# A nanobody against a bacterial response regulator

A tryptophan sits in a loop of this target, just ahead of a helix bearing charged side chains and a strand rich in aromatic and hydrophobic ones. The protein is a response regulator from a Betaproteobacteria bacterium, possibly one domain of it. All structures and binding outcomes here came from prediction, not experiment.

Target: MPLRVLIADDDRDTATMLAMVLRDEGHELHTSLRGDEVLEACRLLRPDVVIVDINMPGMSGYAIARELRERHGTLAPLLIAISGVWTRTSDRMVGTAVGFDHYLLKPCEPKEVVRLIEPLRSGLGESGAA

Starting nanobody: QVQLQESGGGLEQPGGSLRLSCATSGVSLSDLEVGWYRQAPGKQRELVATFYEGGSIEYADFVEGRFTISRDNAKNTVYLQMNGLRPEDTAVYYCHAVLKYGGMTIGTFYWGQGTQVTVSS

The two are predicted to dock like this:
Amino acid sequence: MPLRVLIADDDRDTATMLAMVLRDEGHELHTSLRGDEVLEACRLLRPDVVIVDINMPGMSGYAIARELRERHGTLAPLLIAISGVWTRTSDRMVGTAVGFDHYLLKPCEPKEVVRLIEPLRSGLGESGAA
Amino acid sequence: QVQLQESGGGLEQPGGSLRLSCATSGVSLSDLEVGWYRQAPGKQRELVATFYEGGSIEYADFVEGRFTISRDNAKNTVYLQMNGLRPEDTAVYYCHAVLKYGGMTIGTFYWGQGTQVTVSS
């Protein structure tokens, strides 16, 4: 089954490229350019995967991830952080009760994102046929 | 598959000591950035102490020299020695790890299940 993927990145080139590649892989893509829109989008869309830029206008990716885990628990959605810079400060901020499963440094290969989420599709696509 | 298992929590009196352990499996400890976070009721999870890649260590300001992080790579175990315990140290303490790969451009985060530390008043 297709995954519902929300890409939250104010970098239009990154968001567009990821959306194109993931849509070509059969996923349902939604994008947001502002952090303050992400929580409502998650509530309405109930995405399987949220890919979020740490540094967005409105609400930081760390605050978004923290809120999502508080509302939805630790297993859903899969949270992937992306950033142009990954520093010791980023590591410390990630650890403050933030629920990211993975991080990616920009520029990232879109095929890496496909590989990171594929196990989730395979698990969801493996129906109760067993 | 990386797994983290905490132990060593318990009930202590103010001024007391506890030693927390985090056993890691599925990967060599030398390949992980591993540390400790804590979460008190109604509060956000916060850093206590961590090893970074390259072996440098960071402590949160509230530690004030009371806690020491250490590791034993042969046992794949990270420790947190907690001395001078205070009631405000009461929290669930979590082991946290980052496995970095893809030329350091990709990281995967892992959490343990947590161990309760309670410091009576």

Numbering runs sequentially along each chain, without an antibody scheme. Every change was made in the binder and compared with the parent sequence, the best design up to that point.

## CDR3 along the target's strand

The first trial was Ile106→His + Thr108→Gly. Ile106 lay against target Leu104 and Glu112, while Thr108 hydrogen-bonded to target His102. Computed binding went down, and no reliable pose emerged. Losing either the hydrophobic contact or the hydroxyl could have been responsible.

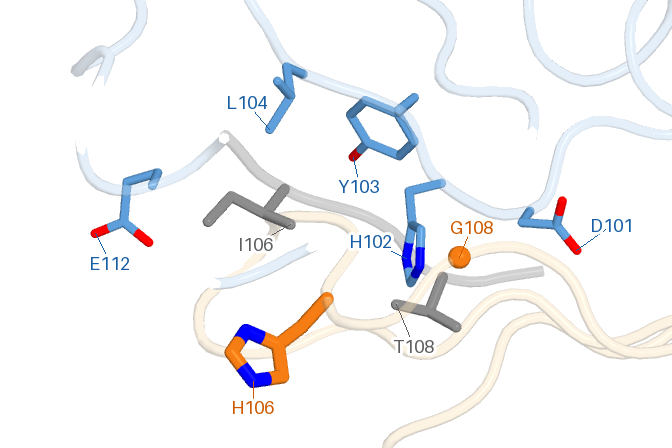
Ile106→His + Thr108→Gly on the parent's pose near target His102, Leu104 and Glu112, with old side chains gray, new ones orange and target residues blue. These views use one predicted model apiece and draw its polar contacts as dashes; a bond that most other predictions lack is treated as absent in the text.

Thr105→Arg changed a residue that rested on target Leu105 and paired with its backbone. The variant outperformed in silico and became the parent sequence. Arginine kept those contacts and added hydrogen bonds to the backbone of target Lys106 and Pro107, probably helped by its reach.

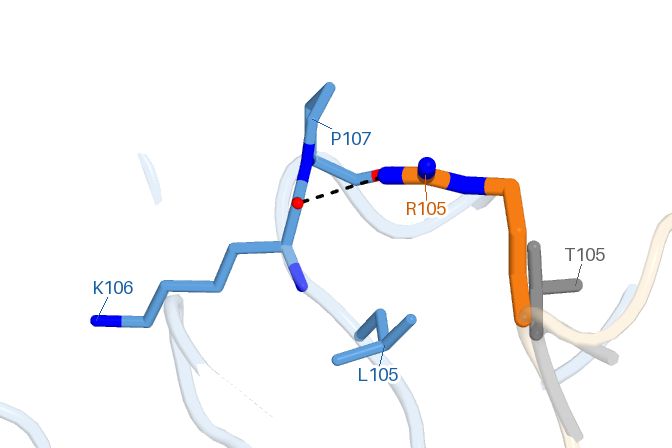
Thr105→Arg beside target Leu105, Lys106 and Pro107.

Val98→Pro + Tyr101→Lys replaced a valine that grazed target Tyr103 and a tyrosine that grazed target His102 and Leu116. Computed binding fell sharply, leaving the pose uncertain. Such light contacts hardly explain this, though proline may have distorted the base of CDR3.

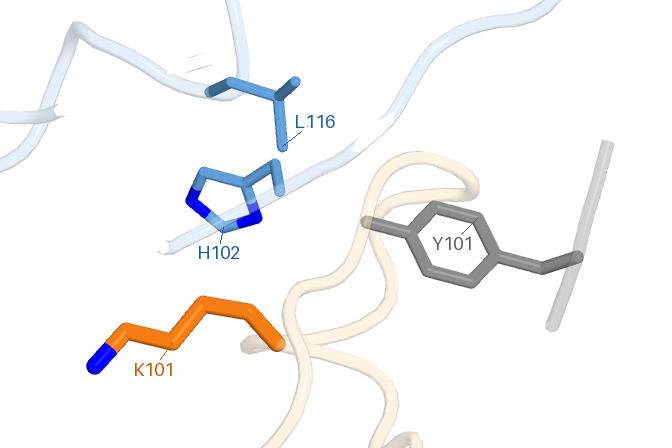
Tyr101→Lys on the parent's pose near target His102 and Leu116.

## Between the target's helix and strand

Phe109→Trp enlarged a ring nestled among target Val94, Phe100, Asp101, His102 and Tyr103, at a position backbone-bonded to Asp101. This was computed to be strongly unfavorable, with no dependable pose. The indole was probably too bulky for the pocket.

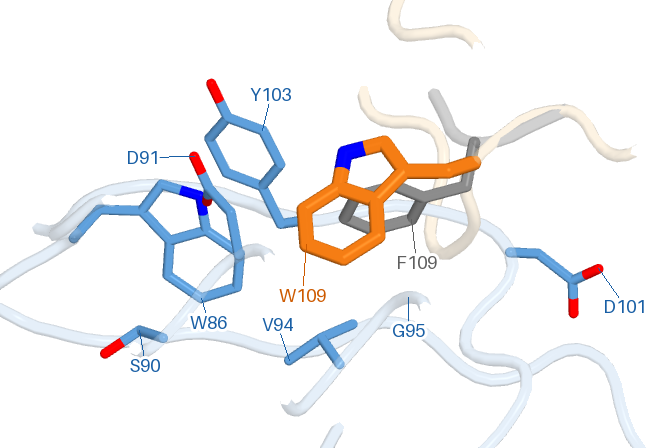
Phe109→Trp on the parent's pose near target Trp86, Val94 and Tyr103.

Gly107→Asn added a side chain where the binder had only a backbone hydrogen bond to target Tyr103. It underperformed in silico. Yet asparagine kept that bond, touched target Trp86 and Tyr103, and hydrogen-bonded to target Asp91. The contacts do not explain the loss; crowding or the cost of burying an amide might.

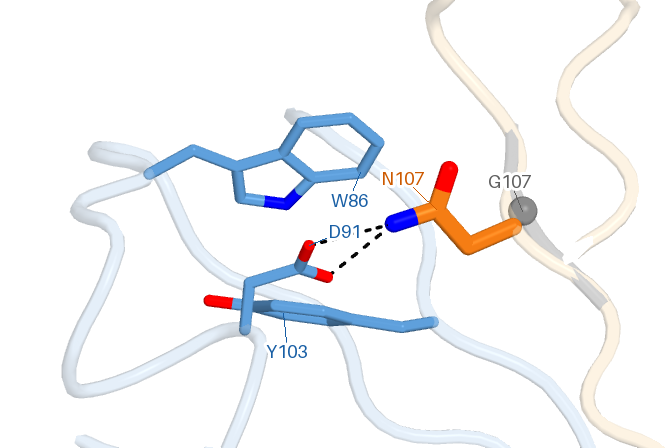
Asn replacing Gly107 among target Trp86, Asp91 and Tyr103.

Lys100→Gln + Phe109→Tyr altered both the lysine salt-bridged to target Asp91 and the ring in the pocket. Computed binding dropped steeply, and the binder could not be placed with confidence. The lost charge, a hydroxyl in hydrophobic surroundings, or both may have mattered.

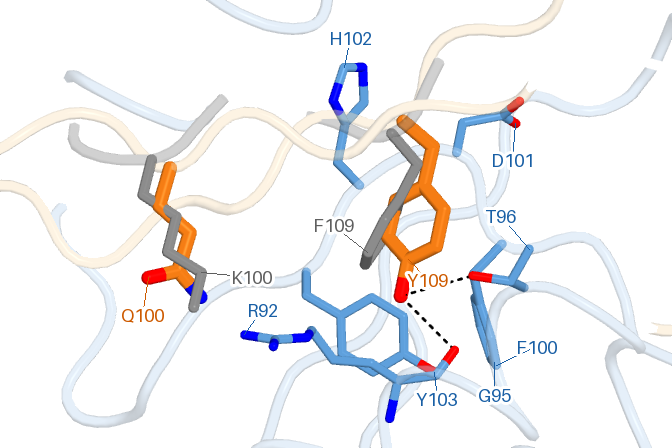
Lys100→Gln + Phe109→Tyr with target Arg92, Phe100 and Tyr103.

Glu33→Ile + Phe109→Tyr combined the same ring change with removal of a negative charge close to target Asp91. The pair underperformed badly in silico, again without a trustworthy pose. Any relief of repulsion was evidently insufficient. Suspicion falls on the shared tyrosine, although it was never tested alone.

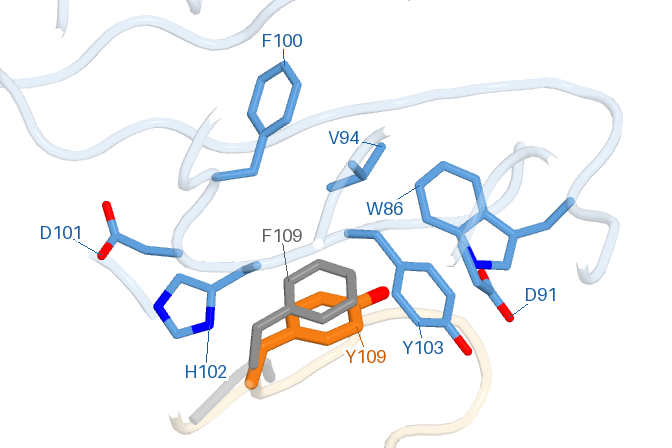
Phe109→Tyr on the parent's pose near target Trp86, Val94 and Phe100.

## The rim and the target's charged helix

Asp31→Asn + Arg105→Glu changed a CDR1 residue with no lasting target contact and the arginine bonded to target Leu105, Lys106 and Pro107. Computed binding went up, and both changes were carried forward. Asn31 remained out of contact, while Glu105 kept only the interactions with target Leu105. No new contact accounts for the gain, and the extra bonds from arginine were apparently dispensable.

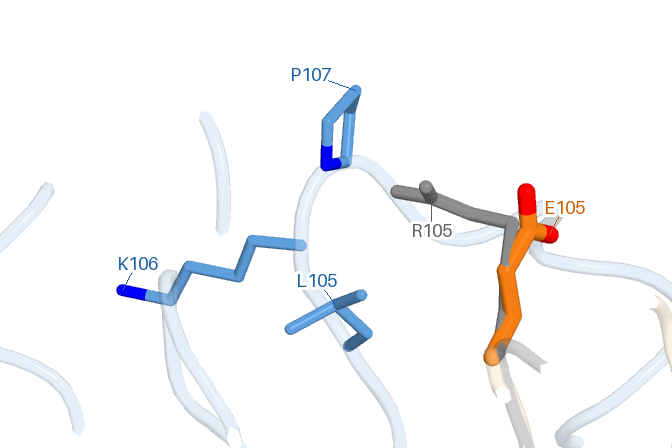
Arg105→Glu beside target Leu105, Lys106 and Pro107.

In Tyr52→Pro + Lys100→Ile, the tyrosine had leaned on target Arg88, and the lysine had engaged target Asp91 and Tyr103. The combination was computed to be unfavorable. Pro52 made no lasting contact, and Ile100 merely brushed target Arg92 and Tyr103. The pose shifted, letting binder Glu33 form a salt bridge with target Arg92, which seemingly did not make up for the losses.

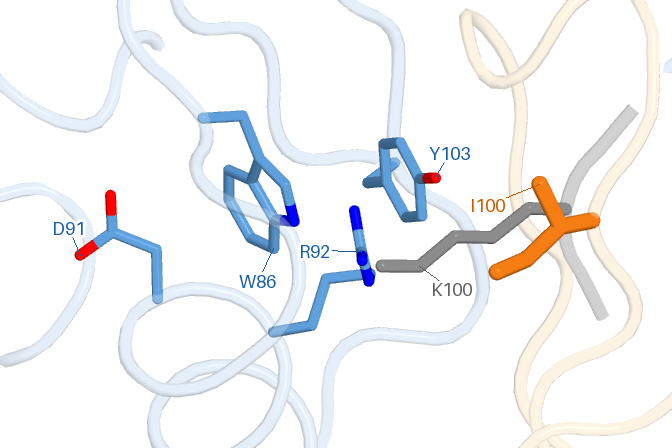
Lys100→Ile near target Asp91, Arg92 and Tyr103.

Val98→Ile lengthened a binder side chain that only just reached target Asp91 and Tyr103. It outperformed the parent sequence in silico and was kept. Isoleucine settled against target Asp91, suggesting that the extra carbon filled a small gap while preserving valine's branched shape.

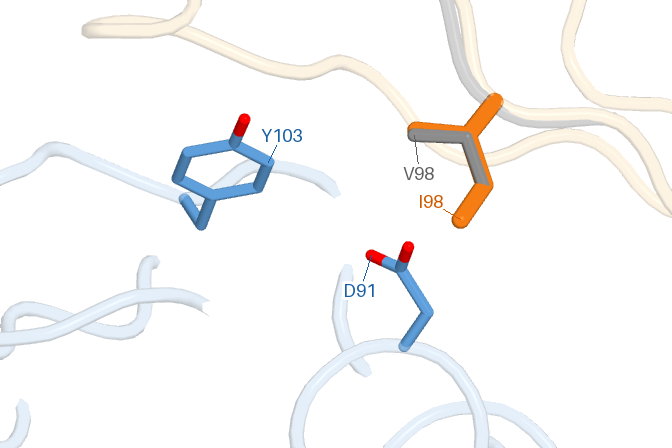
Val98→Ile beside target Asp91 and Tyr103.

Val34→Ile made the same substitution in CDR1, at a position with no sustained target contact. Computed binding went down substantially. Ile34 also stayed clear of the target, and binder Gln44 lost its contact with target Thr96. The contacts explain little, but the larger side chain may have disturbed the nanobody's own core.

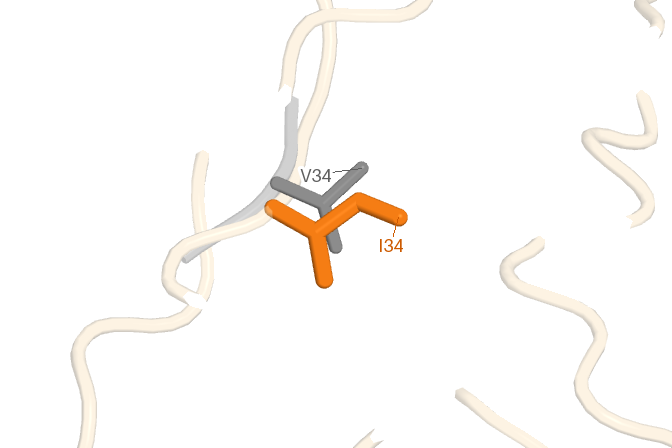
Val34→Ile, with no target residue close enough to be drawn.

## CDR2 and the CDR3 contacts

Tyr52→Gln + Phe109→His replaced two aromatic residues. Tyr52 touched target Arg88 and hydrogen-bonded to Arg92, while Phe109 filled the pocket, now also touching target Trp86. The result was computed to be very unfavorable. The binder adopted a different pose, with Gln52 out of contact and His109 beside target Thr16, Leu29 and Thr31. These more polar side chains perhaps could not hold the original site.

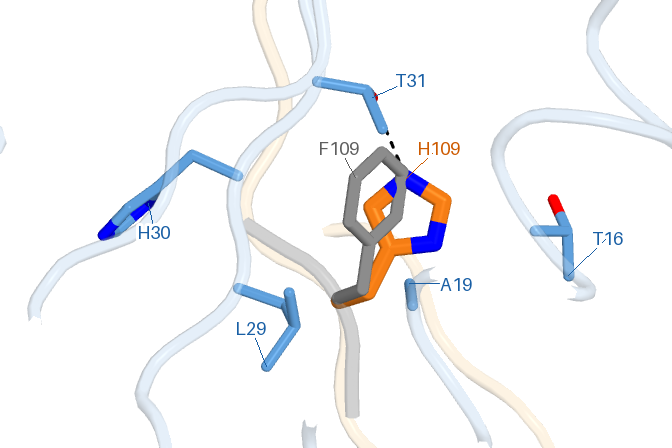
Phe109→His near target Thr16, Leu29 and Thr31, with the old binder laid onto the new pose.

Phe109→Ile put a branched aliphatic group in place of the ring lying between target Trp86, Val94 and Tyr103. It underperformed by a wide margin in silico and gave no convincing pose. Hydrophobicity alone was apparently insufficient, and the pocket seems to favor a flat ring of the right size.

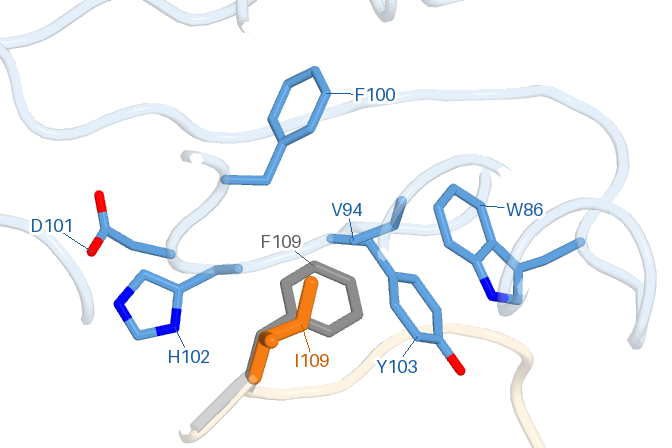
Phe109→Ile on the parent's pose among target Trp86, Val94 and Tyr103.

Gly54→Asp + Glu105→Arg changed a CDR2 glycine without a stable contact and the glutamate paired with target Leu105. Computed binding rose, making this the parent sequence. Asp54 formed a salt bridge with target Arg88, Arg105 hydrogen-bonded to the backbone of target Leu105 and Pro107, and binder Trp111 gained contact with target Val98. The salt bridge is a plausible contributor, but the two changes were not separated.

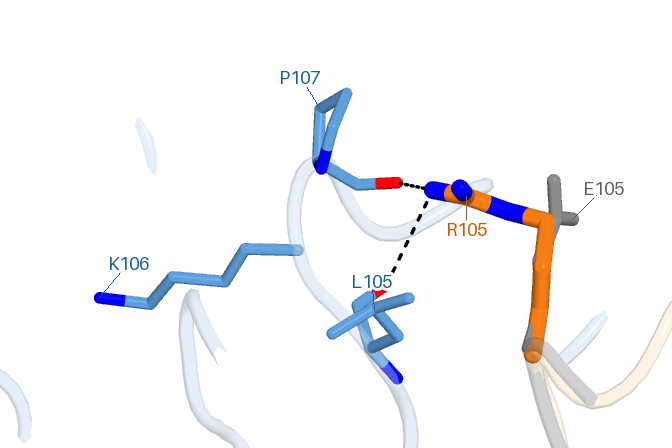
Glu105→Arg beside target Leu105, Lys106 and Pro107.

Lys100→Phe + Ile106→Val replaced the lysine contacting target Asp91 and Tyr103 and shortened the residue against target Leu104 and Glu112. The pair was computed to be markedly unfavorable. In a shifted pose, Phe100 only skimmed target Arg92, whereas Val106 kept its contacts and added target Leu116. This points toward the lost salt bridge without proving it responsible.

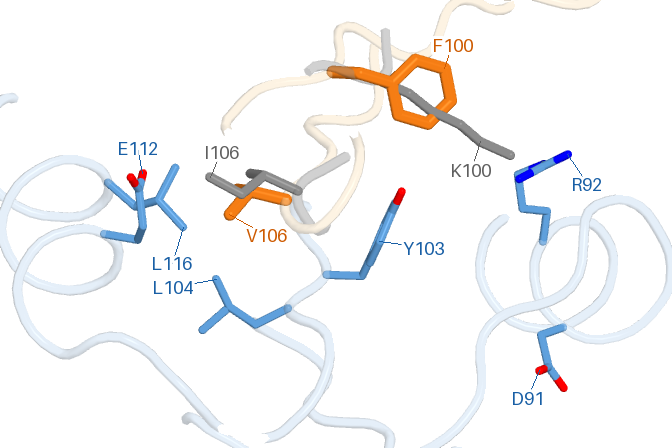
Lys100→Phe + Ile106→Val near target Asp91, Arg92, Leu104 and Leu116.

Asp54→Asn + Phe109→Leu neutralized the partner of target Arg88 and removed the ring from the pocket. Computed binding fell a long way, and the pose became unreliable. Either change could have contributed, though the result resembled that of isoleucine alone at position 109.

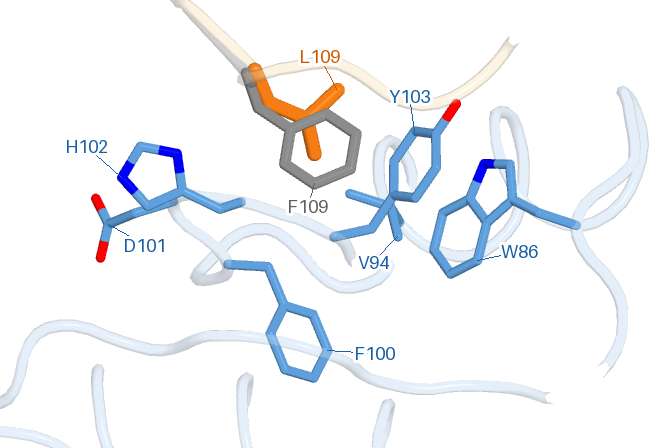
Phe109→Leu on the parent's pose near target Trp86, Val94 and Tyr103.

## The complex and the target's preferences

The best design carried Asp31→Asn + Gly54→Asp + Val98→Ile + Thr105→Arg. It far outperformed the starting nanobody in silico, and its interface was predicted with confidence.

Final nanobody: QVQLQESGGGLEQPGGSLRLSCATSGVSLSNLEVGWYRQAPGKQRELVATFYEDGSIEYADFVEGRFTISRDNAKNTVYLQMNGLRPEDTAVYYCHAILKYGGMRIGTFYWGQGTQVTVSS

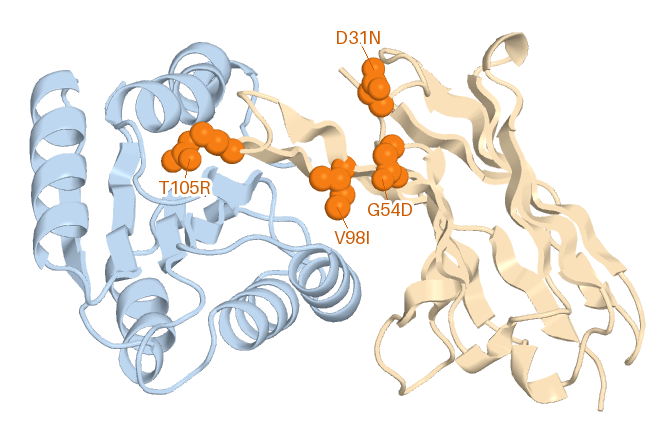
The whole final complex, with the target pale blue, the binder pale orange and side chains that differ from the start as orange spheres.

The predictions favor a CDR3 that pairs its backbone with the target's strand and places Phe109 in the pocket formed by target Trp86, Val94 and residues 100 to 103. Along that stretch, glycine was preferred to asparagine at binder position 107, and Ile106 and Thr108 were better kept than replaced together. Position 105 was more tolerant, with arginine and glutamate both appearing in improved designs.

Against the target's helix, the predictions favor complementary charges and a close fit: binder Lys100 and Ile98 at target Asp91, and binder Asp54 and Tyr52 at target Arg88, with Glu58 pairing with target Arg92 throughout the start and final models. They argue against replacing Phe109, adding bulk at Val34 or giving up the charge of Lys100, although that last change was only tested alongside others.